# Substitutions in a nanobody designed against an AsnC/Lrp ligand binding domain

The target is the transcription regulator AsnC/Lrp ligand binding domain-containing protein from Burkholderiaceae.

Target sequence: MGHGISAIVRIRTTHAQIKQCLSAFDAMPEIVEAHRITGEDCFMVRMVVAEMTQLEMAIDALARFGPVTTSVVLASYPPKTIRGSQP

Starting nanobody, numbered sequentially along the chain: QVQLVESGGGLVQAGDSLRLSCAASGRTDSLHLMGWFRQAPGKERERVASILLKNDLTDYADSVKGRFTISRDNAKRTLYLQMNTLKPEDTAVYYCAAIDSLLNLYWGQGTQVTVSS

This is the structural model for those sequences.
Amino acid sequence: MGHGISAIVRIRTTHAQIKQCLSAFDAMPEIVEAHRITGEDCFMVRMVVAEMTQLEMAIDALARFGPVTTSVVLASYPPKTIRGSQP
Amino acid sequence: QVQLVESGGGLVQAGDSLRLSCAASGRTDSLHLMGWFRQAPGKERERVASILLKNDLTDYADSVKGRFTISRDNAKRTLYLQMNTLKPEDTAVYYCAAIDSLLNLYWGQGTQVTVSS
Repeated sequence: MGHGISAIVRIRTTHAQIKQCLSAFDAMPEIVEAHRITGEDCFMVRMVVAEMTQLEMAIDALARFGPVTTSVVLASYPPKTIRGSQP
Repeated sequence: QVQLVESGGGLVQAGDSLRLSCAASGRTDSLHLMGWFRQAPGKERERVASILLKNDLTDYADSVKGRFTISRDNAKRTLYLQMNTLKPEDTAVYYCAAIDSLLNLYWGQGTQVTVSS
């Protein structure tokens, strides 16, 4: 357990940059999940880092793709499993 | 284990250029993100520039955009910061930083840059 800070980062980018953005996600162990989303943003990713300097560097690595909105996670609550859902 | 050693700092006049180097040694093959930070006396350390090593994606603080360029050589062992059109407010200790694939953060010892008017 060396990872104390989690953040939800939403990235608004252009269609032309989506492939490069996915390549950047693949290159970054800080990103533990990534989702293509609807609305004004194109992606939502969850980042996990040990300290705020690492979060700053990771967010800034993605900022070239467009505006980034970051929400630092204050608390997480247990996920639910939907009964009958596929594995 | 990664060691970072900065060099290239010095005293210059406003308008001059200076290039900083950061030599990385040890298990550098696991590094994925590197950058430059700086700290002026009495101020908090601030990010200057960063680079994602796999695809060379770069980003810069607004205060240095257009004047500074981060780069590295093809062997992935040396990080550079080209600093053009230096201003007195660029005076600081400049630190190299790196993050490996296990999310360990490494810092160099720093190199002093002093820009006189």

All structures and effects on binding described here are computed predictions, not measurements.

1. For L57H, the predicted result is that binding deteriorates. In the starting design, which is the first baseline, L57 of CDR2 rests against the target's helical residues R64 and F65. With the more polar histidine there, the mutant cannot be placed reliably on the target, so no new contacts are available to explain the loss.

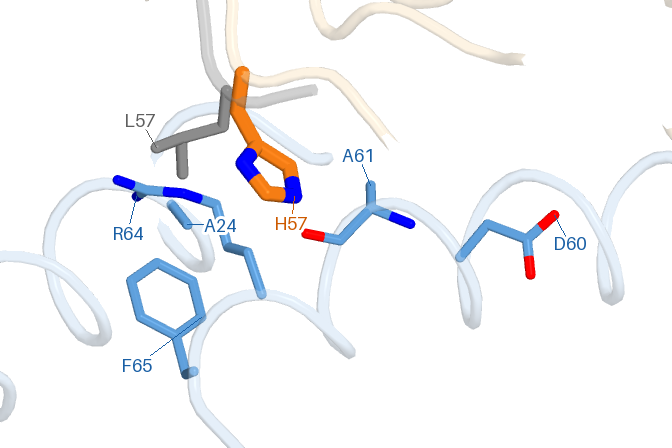
L57H near target A24, D60, A61, R64 and F65, with the old side chain gray, the new one orange and target residues blue, as in all close-ups. Throughout, dashed lines are the polar contacts of just the one model drawn; the description keeps to bonds found in a majority of the models.

2. Binding after S101T+L105E is predicted to be reduced. In CDR3, S101 only grazes target P29, while L105 lies against target E51, T53 and Q54. The mutant's position is uncertain. A glutamate beside target E51 could be repelled, but the effects of the two substitutions cannot be separated.

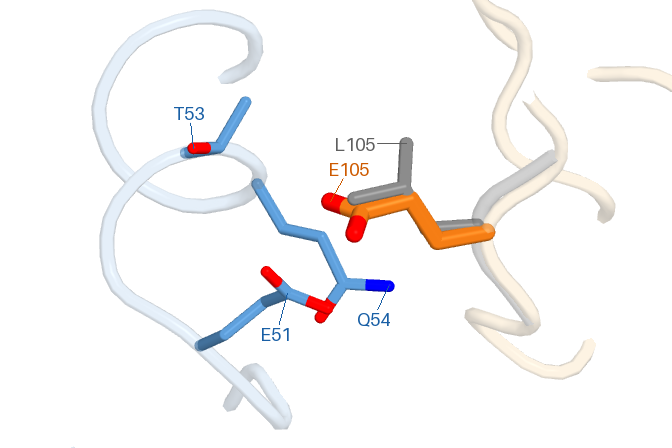
L105E, laid onto the baseline pose, with target E51, T53 and Q54.

3. Predicted affinity for the D59S mutant stays about the same. D59 of CDR2 holds a negative charge close to another, target D60. Serine removes that pairing, still touches D60 and forms a hydrogen bond to its backbone. The chemistry looks favorable but brings no clear gain, and the baseline is kept.

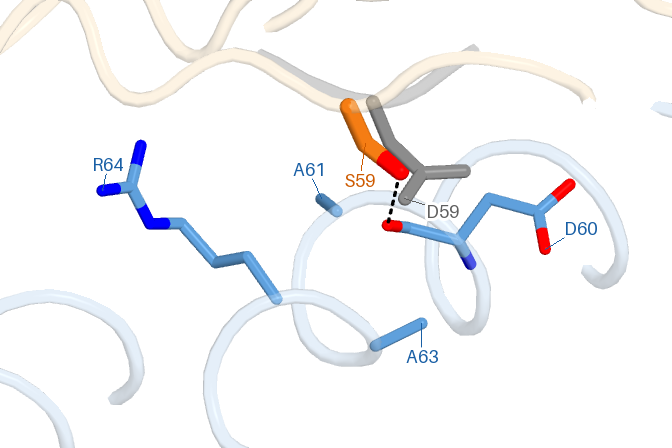
D59S with target D60, A61, A63 and R64.

4. The I99L mutant is classed as affinity-reducing in the prediction. I99 of CDR3 sits against Q54 and M57 on a target helix, whereas the leucine mutant finds no dependable binding position. Both side chains are hydrophobic and equal in size, which suggests that the site depends on isoleucine's shape, with its branch close to the backbone.

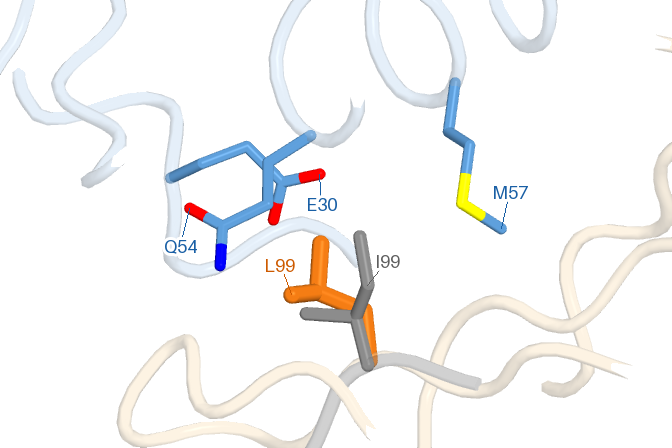
I99L with target E30, Q54 and M57.

5. With G35S+L52F, the computed result is that binding deteriorates. G35 of CDR1 makes only marginal contact with target M57, and L52 of CDR2 fits against target A24, A27 and M28. How the mutant would sit is unresolved. Both substitutions add bulk, so crowding at either site is plausible.

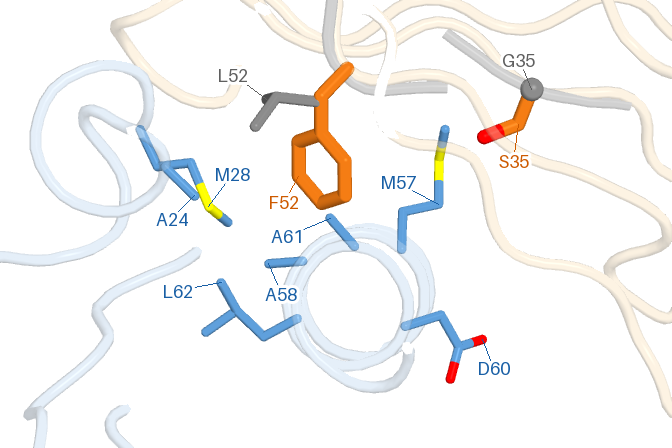
G35S+L52F, laid onto the baseline pose, with target residues including A24, M28, M57 and A61.

6. Binding after L102I is predicted to be essentially unchanged. Neither side chain at this CDR3 position makes lasting contact with the target, which probably explains the tolerance. Elsewhere, a hydrogen bond appears between binder N55 and target S23, without evident benefit. The starting design remains the baseline.

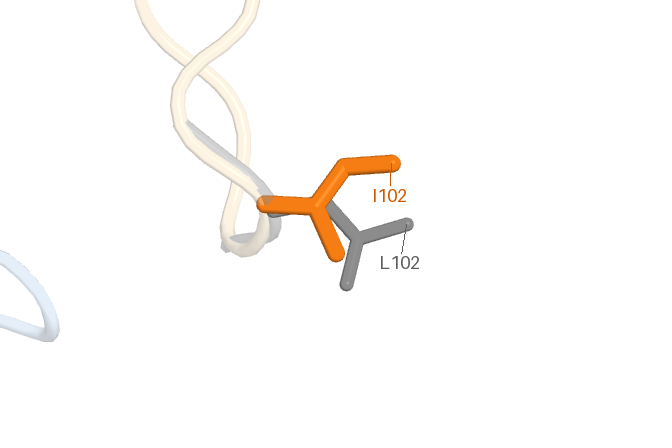
L102I, with no target residue close enough to be drawn.

7. Predicted affinity for the D59S+L105S mutant goes up, and it becomes the baseline. S59 again replaces a like-charge pairing with a hydrogen bond to the backbone of target D60. In CDR3, S105 exchanges leucine's packing against target E51, T53 and Q54 for hydrogen bonds to E51 and Q54, a good use of a hydroxyl among polar neighbors. Binder L57 also gains contact with target Q20. Since D59S alone is neutral, the gain probably requires L105S, although the two may cooperate.

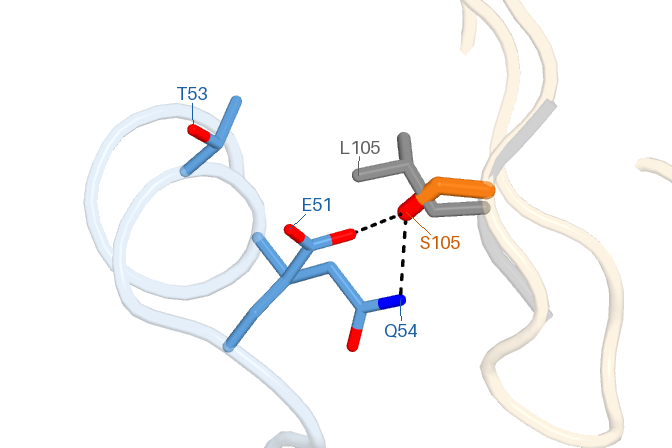
L105S with target E51, T53 and Q54.

8. The N55L mutant is classed as strongly affinity-enhancing in the prediction, and the substitution is carried forward. In the baseline, N55 of CDR2 forms a hydrogen bond to target S23. Leucine gives this up and settles against both S23 and A24. Covering these small helical residues with a nonpolar side chain appears to be worth more than a hydrogen bond that water could also supply.

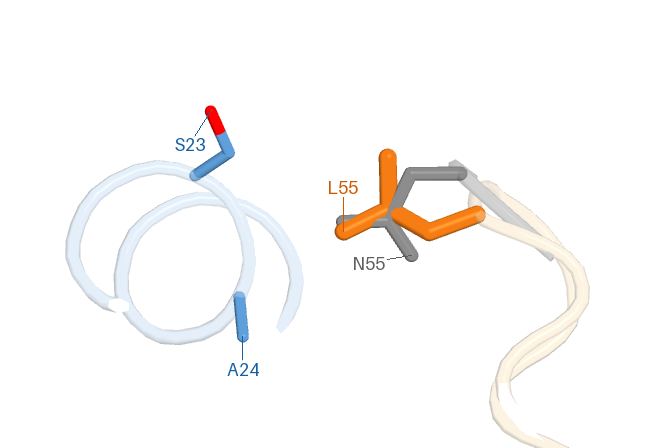
N55L with target S23 and A24.

9. For L57T+L103I, the predicted result is that binding deteriorates. In CDR2, T57 keeps leucine's contact with target R64 but not with F65. In CDR3, I103 retains the contact with target E30 and the backbone hydrogen bond to Q54, and also reaches H3 and P29. These additions do not make the pair favorable, and neither substitution can be singled out as the cause.

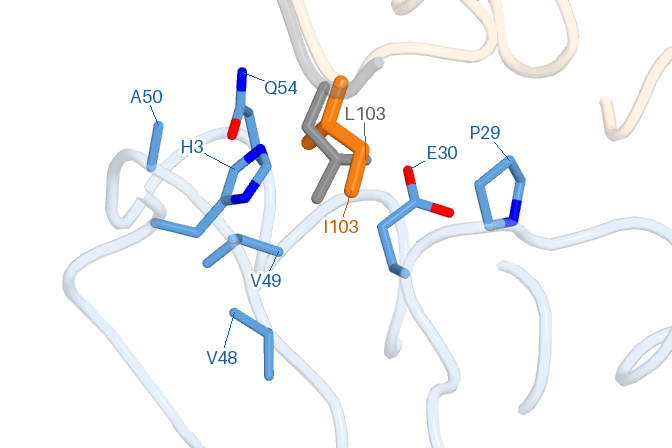
L103I with target residues including H3, P29, E30 and Q54.

10. Binding after S105G is predicted to be reduced. Without the serine hydroxyl, the hydrogen bonds to target E51 and Q54 disappear, leaving only a faint touch on Q54. This suggests that serine contributes through its polar bonds and not merely by being smaller than leucine, though glycine may also loosen CDR3.

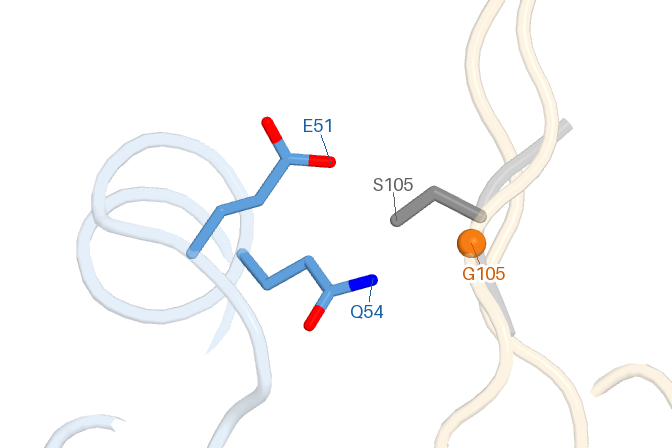
S105G with target E51 and Q54.

11. Predicted affinity for the S59A mutant stays about the same. In the current baseline, S59 simply touches target D60, without the hydrogen bond seen earlier, and alanine does likewise. The hydroxyl therefore seems dispensable here. The baseline retains serine.

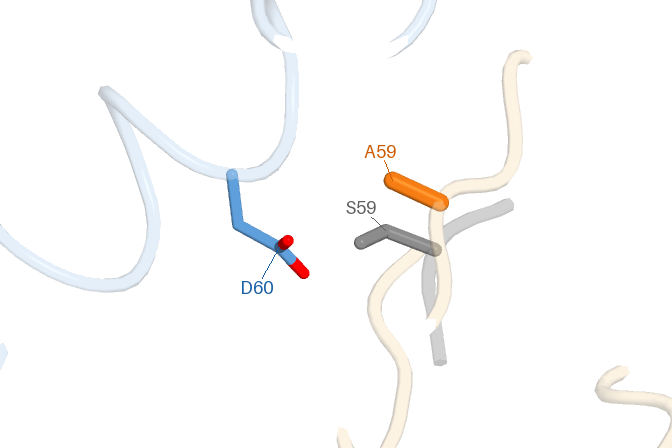
S59A with target D60.

12. The L33I mutant is classed as affinity-reducing in the prediction. Both side chains at this CDR1 position lie against target M57, so the contacts do not explain the difference. Moving the branch toward the backbone may subtly spoil the fit or disturb the loop.

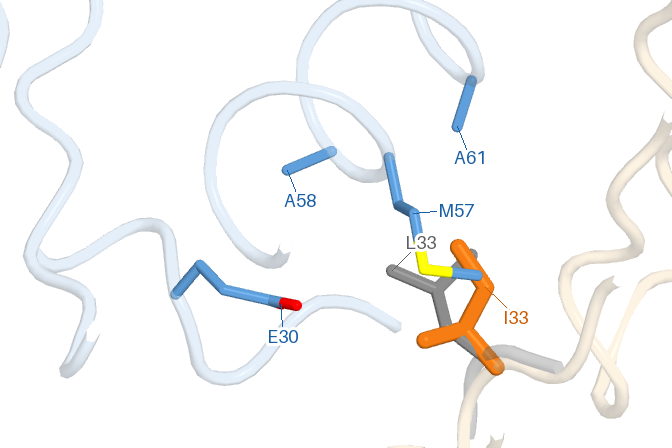
L33I with target E30, M57, A58 and A61.

13. With L57P, the computed result is that binding deteriorates. Proline still meets target R64 but loses F65, and the backbone hydrogen bond from neighboring binder T58 to R64 is lost as well. Proline's ring restricts the main chain, and may distort this stretch of CDR2 enough to break that bond.

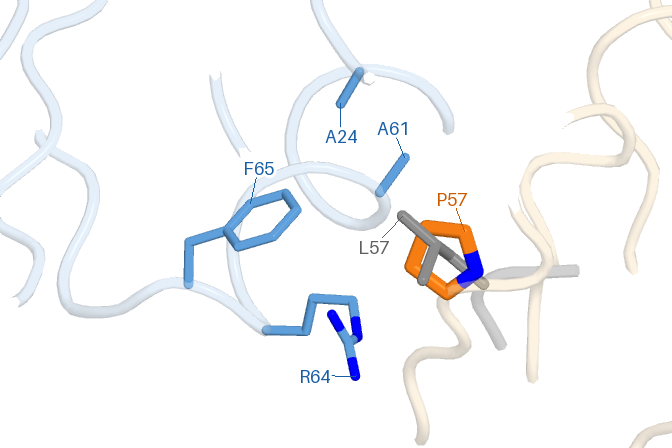
L57P with target A24, A61, R64 and F65.

14. Binding after L57H, now made in the D59S+L105S+N55L background, is predicted to be improved, and this mutant becomes the baseline. Histidine lies against target R64 and gives up leucine's contact with F65. A flat imidazole can stack on arginine, but the contacts alone do not account for the gain. They do suggest that F65 is dispensable, so its loss is a poor explanation for mutants 9 and 13. The same substitution is unfavorable in mutant 1; perhaps the intervening changes, including nearby L55, now hold CDR2 where histidine fits.

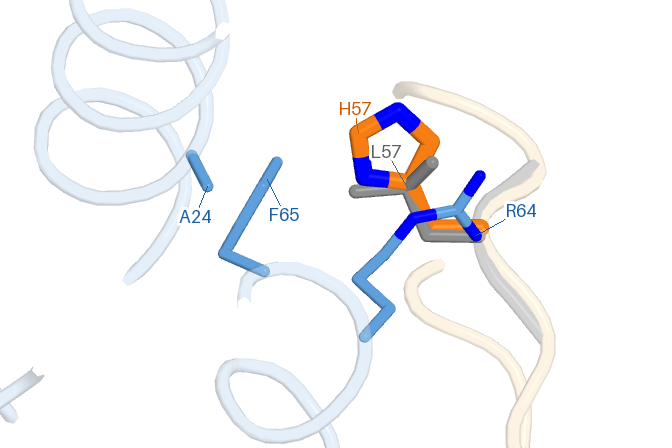
L57H with target A24, R64 and F65.

15. Predicted affinity for the H32R mutant goes down sharply. H32 of CDR1 touches the target loop residues P29 and E30 and forms a hydrogen bond to E30. Arginine might be expected to pair with that glutamate, yet it keeps only the P29 contact. The compact ring apparently places a bonding group where the longer, flexible side chain does not.

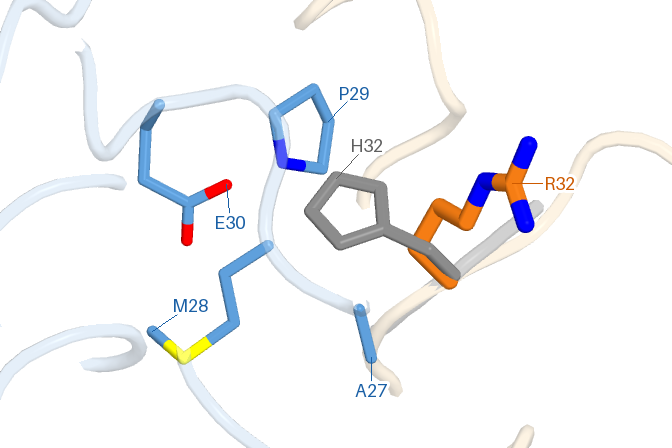
H32R with target A27, M28, P29 and E30.

16. The L52S mutant is classed as strongly affinity-reducing in the prediction. L52 of CDR2 covers the nonpolar patch of target A24, A27 and M28, and with serine there is no trustworthy placement of the binder. A short polar side chain presumably leaves the patch uncovered, which points to L52 as a hydrophobic anchor.

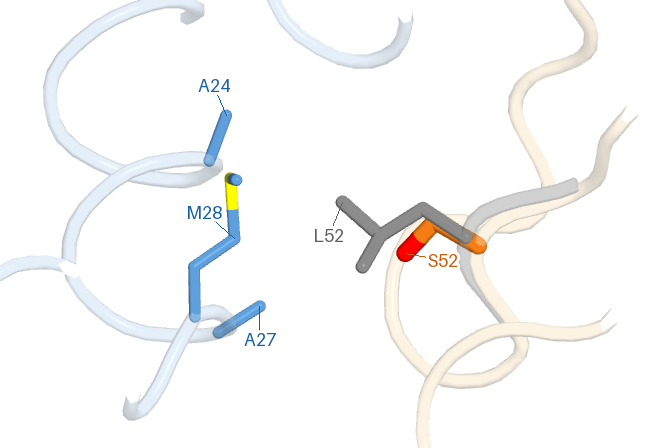
L52S, laid onto the baseline pose, with target A24, A27 and M28.

17. For S50W+S101I, the predicted result is that binding deteriorates severely. S50 of CDR2 just brushes target M57, as S101 of CDR3 does target P29. The mutant has no well-defined binding position. A light contact need not mean spare room, and tryptophan could collide with the target helix, but isoleucine may share or bear the responsibility.

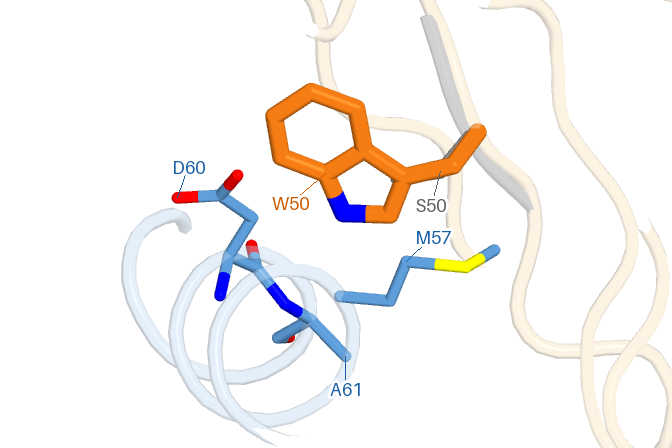
S50W, laid onto the baseline pose, with target M57, D60 and A61.

18. Binding after L55I is predicted to be greatly reduced. Isoleucine meets the same target residues as leucine, S23 and A24, so the contacts leave the large loss unexplained. Hydrophobicity alone seems insufficient: branching next to the backbone may fit the helix surface poorly or strain CDR2.

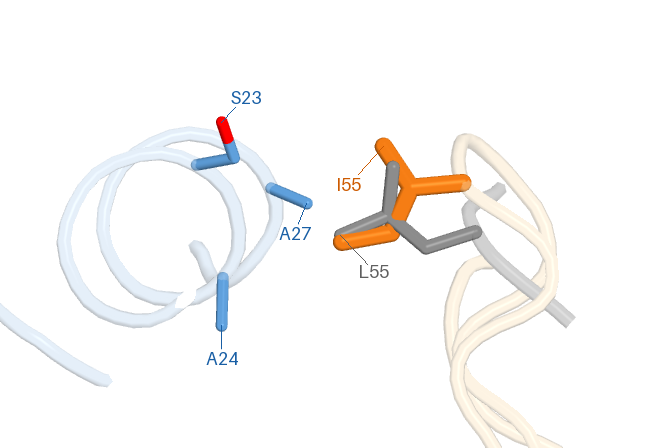
L55I with target S23, A24 and A27.

19. Predicted affinity for the L55E mutant goes down steeply. Glutamate trades leucine's packing against target S23 and A24 for a hydrogen bond to S23, much like that of the original asparagine. A charged group is costly to draw out of water, and this bond apparently repays neither that cost nor the lost packing.

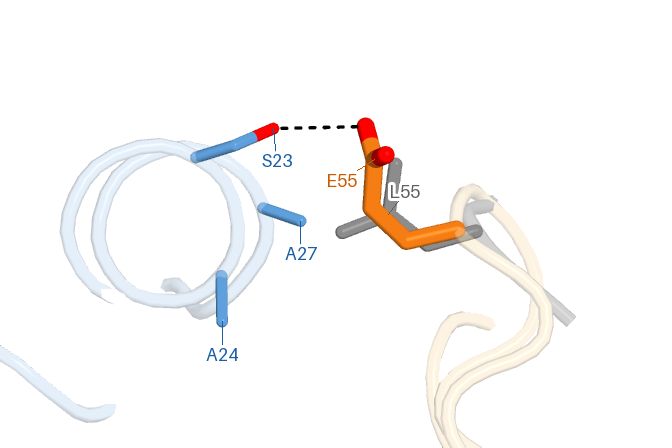
L55E with target S23, A24 and A27.

The best design overall is mutant 14, which carries N55L+L57H+D59S+L105S. Its interface is modelled with confidence, and it is predicted to bind far better than the starting nanobody.

Final sequence: QVQLVESGGGLVQAGDSLRLSCAASGRTDSLHLMGWFRQAPGKERERVASILLKLDHTSYADSVKGRFTISRDNAKRTLYLQMNTLKPEDTAVYYCAAIDSLLNSYWGQGTQVTVSS

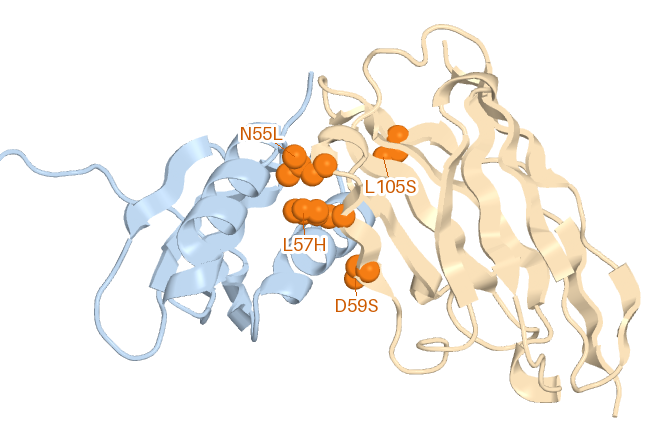
The final complex, with the target pale blue, the binder pale orange and the side chains that differ from the start as orange spheres.

The predictions favor a binder that covers two helical patches with precisely shaped hydrophobic side chains. On the first, binder L52 meets target A24, A27 and M28, while binder L55 meets S23 and A24. On the second, binder L33, F37 and I99 gather around target M57. Framework residues F37 and W107 also touch target T53, and R47 forms a salt bridge with target D60, though these three are not varied.

At the polar margins, the predictions favor compact hydrogen-bonding groups: histidine at binder position 32 for target E30, and serine at 105 for target E51 and Q54. Binder L103 adds a backbone hydrogen bond to Q54. Histidine at binder position 57 suits target R64, but only with the other substitutions in place. Serine and alanine serve about equally at binder position 59, and position 102 tolerates isoleucine.

The predictions disfavor exchanging leucine and isoleucine at binder positions 33, 55 and 99, as well as serine at 52, asparagine or glutamate at 55, arginine at 32, proline at 57 and glycine at 105. Added bulk at 35, 50, 52 and 101 is suspect, although that evidence comes only from double mutants.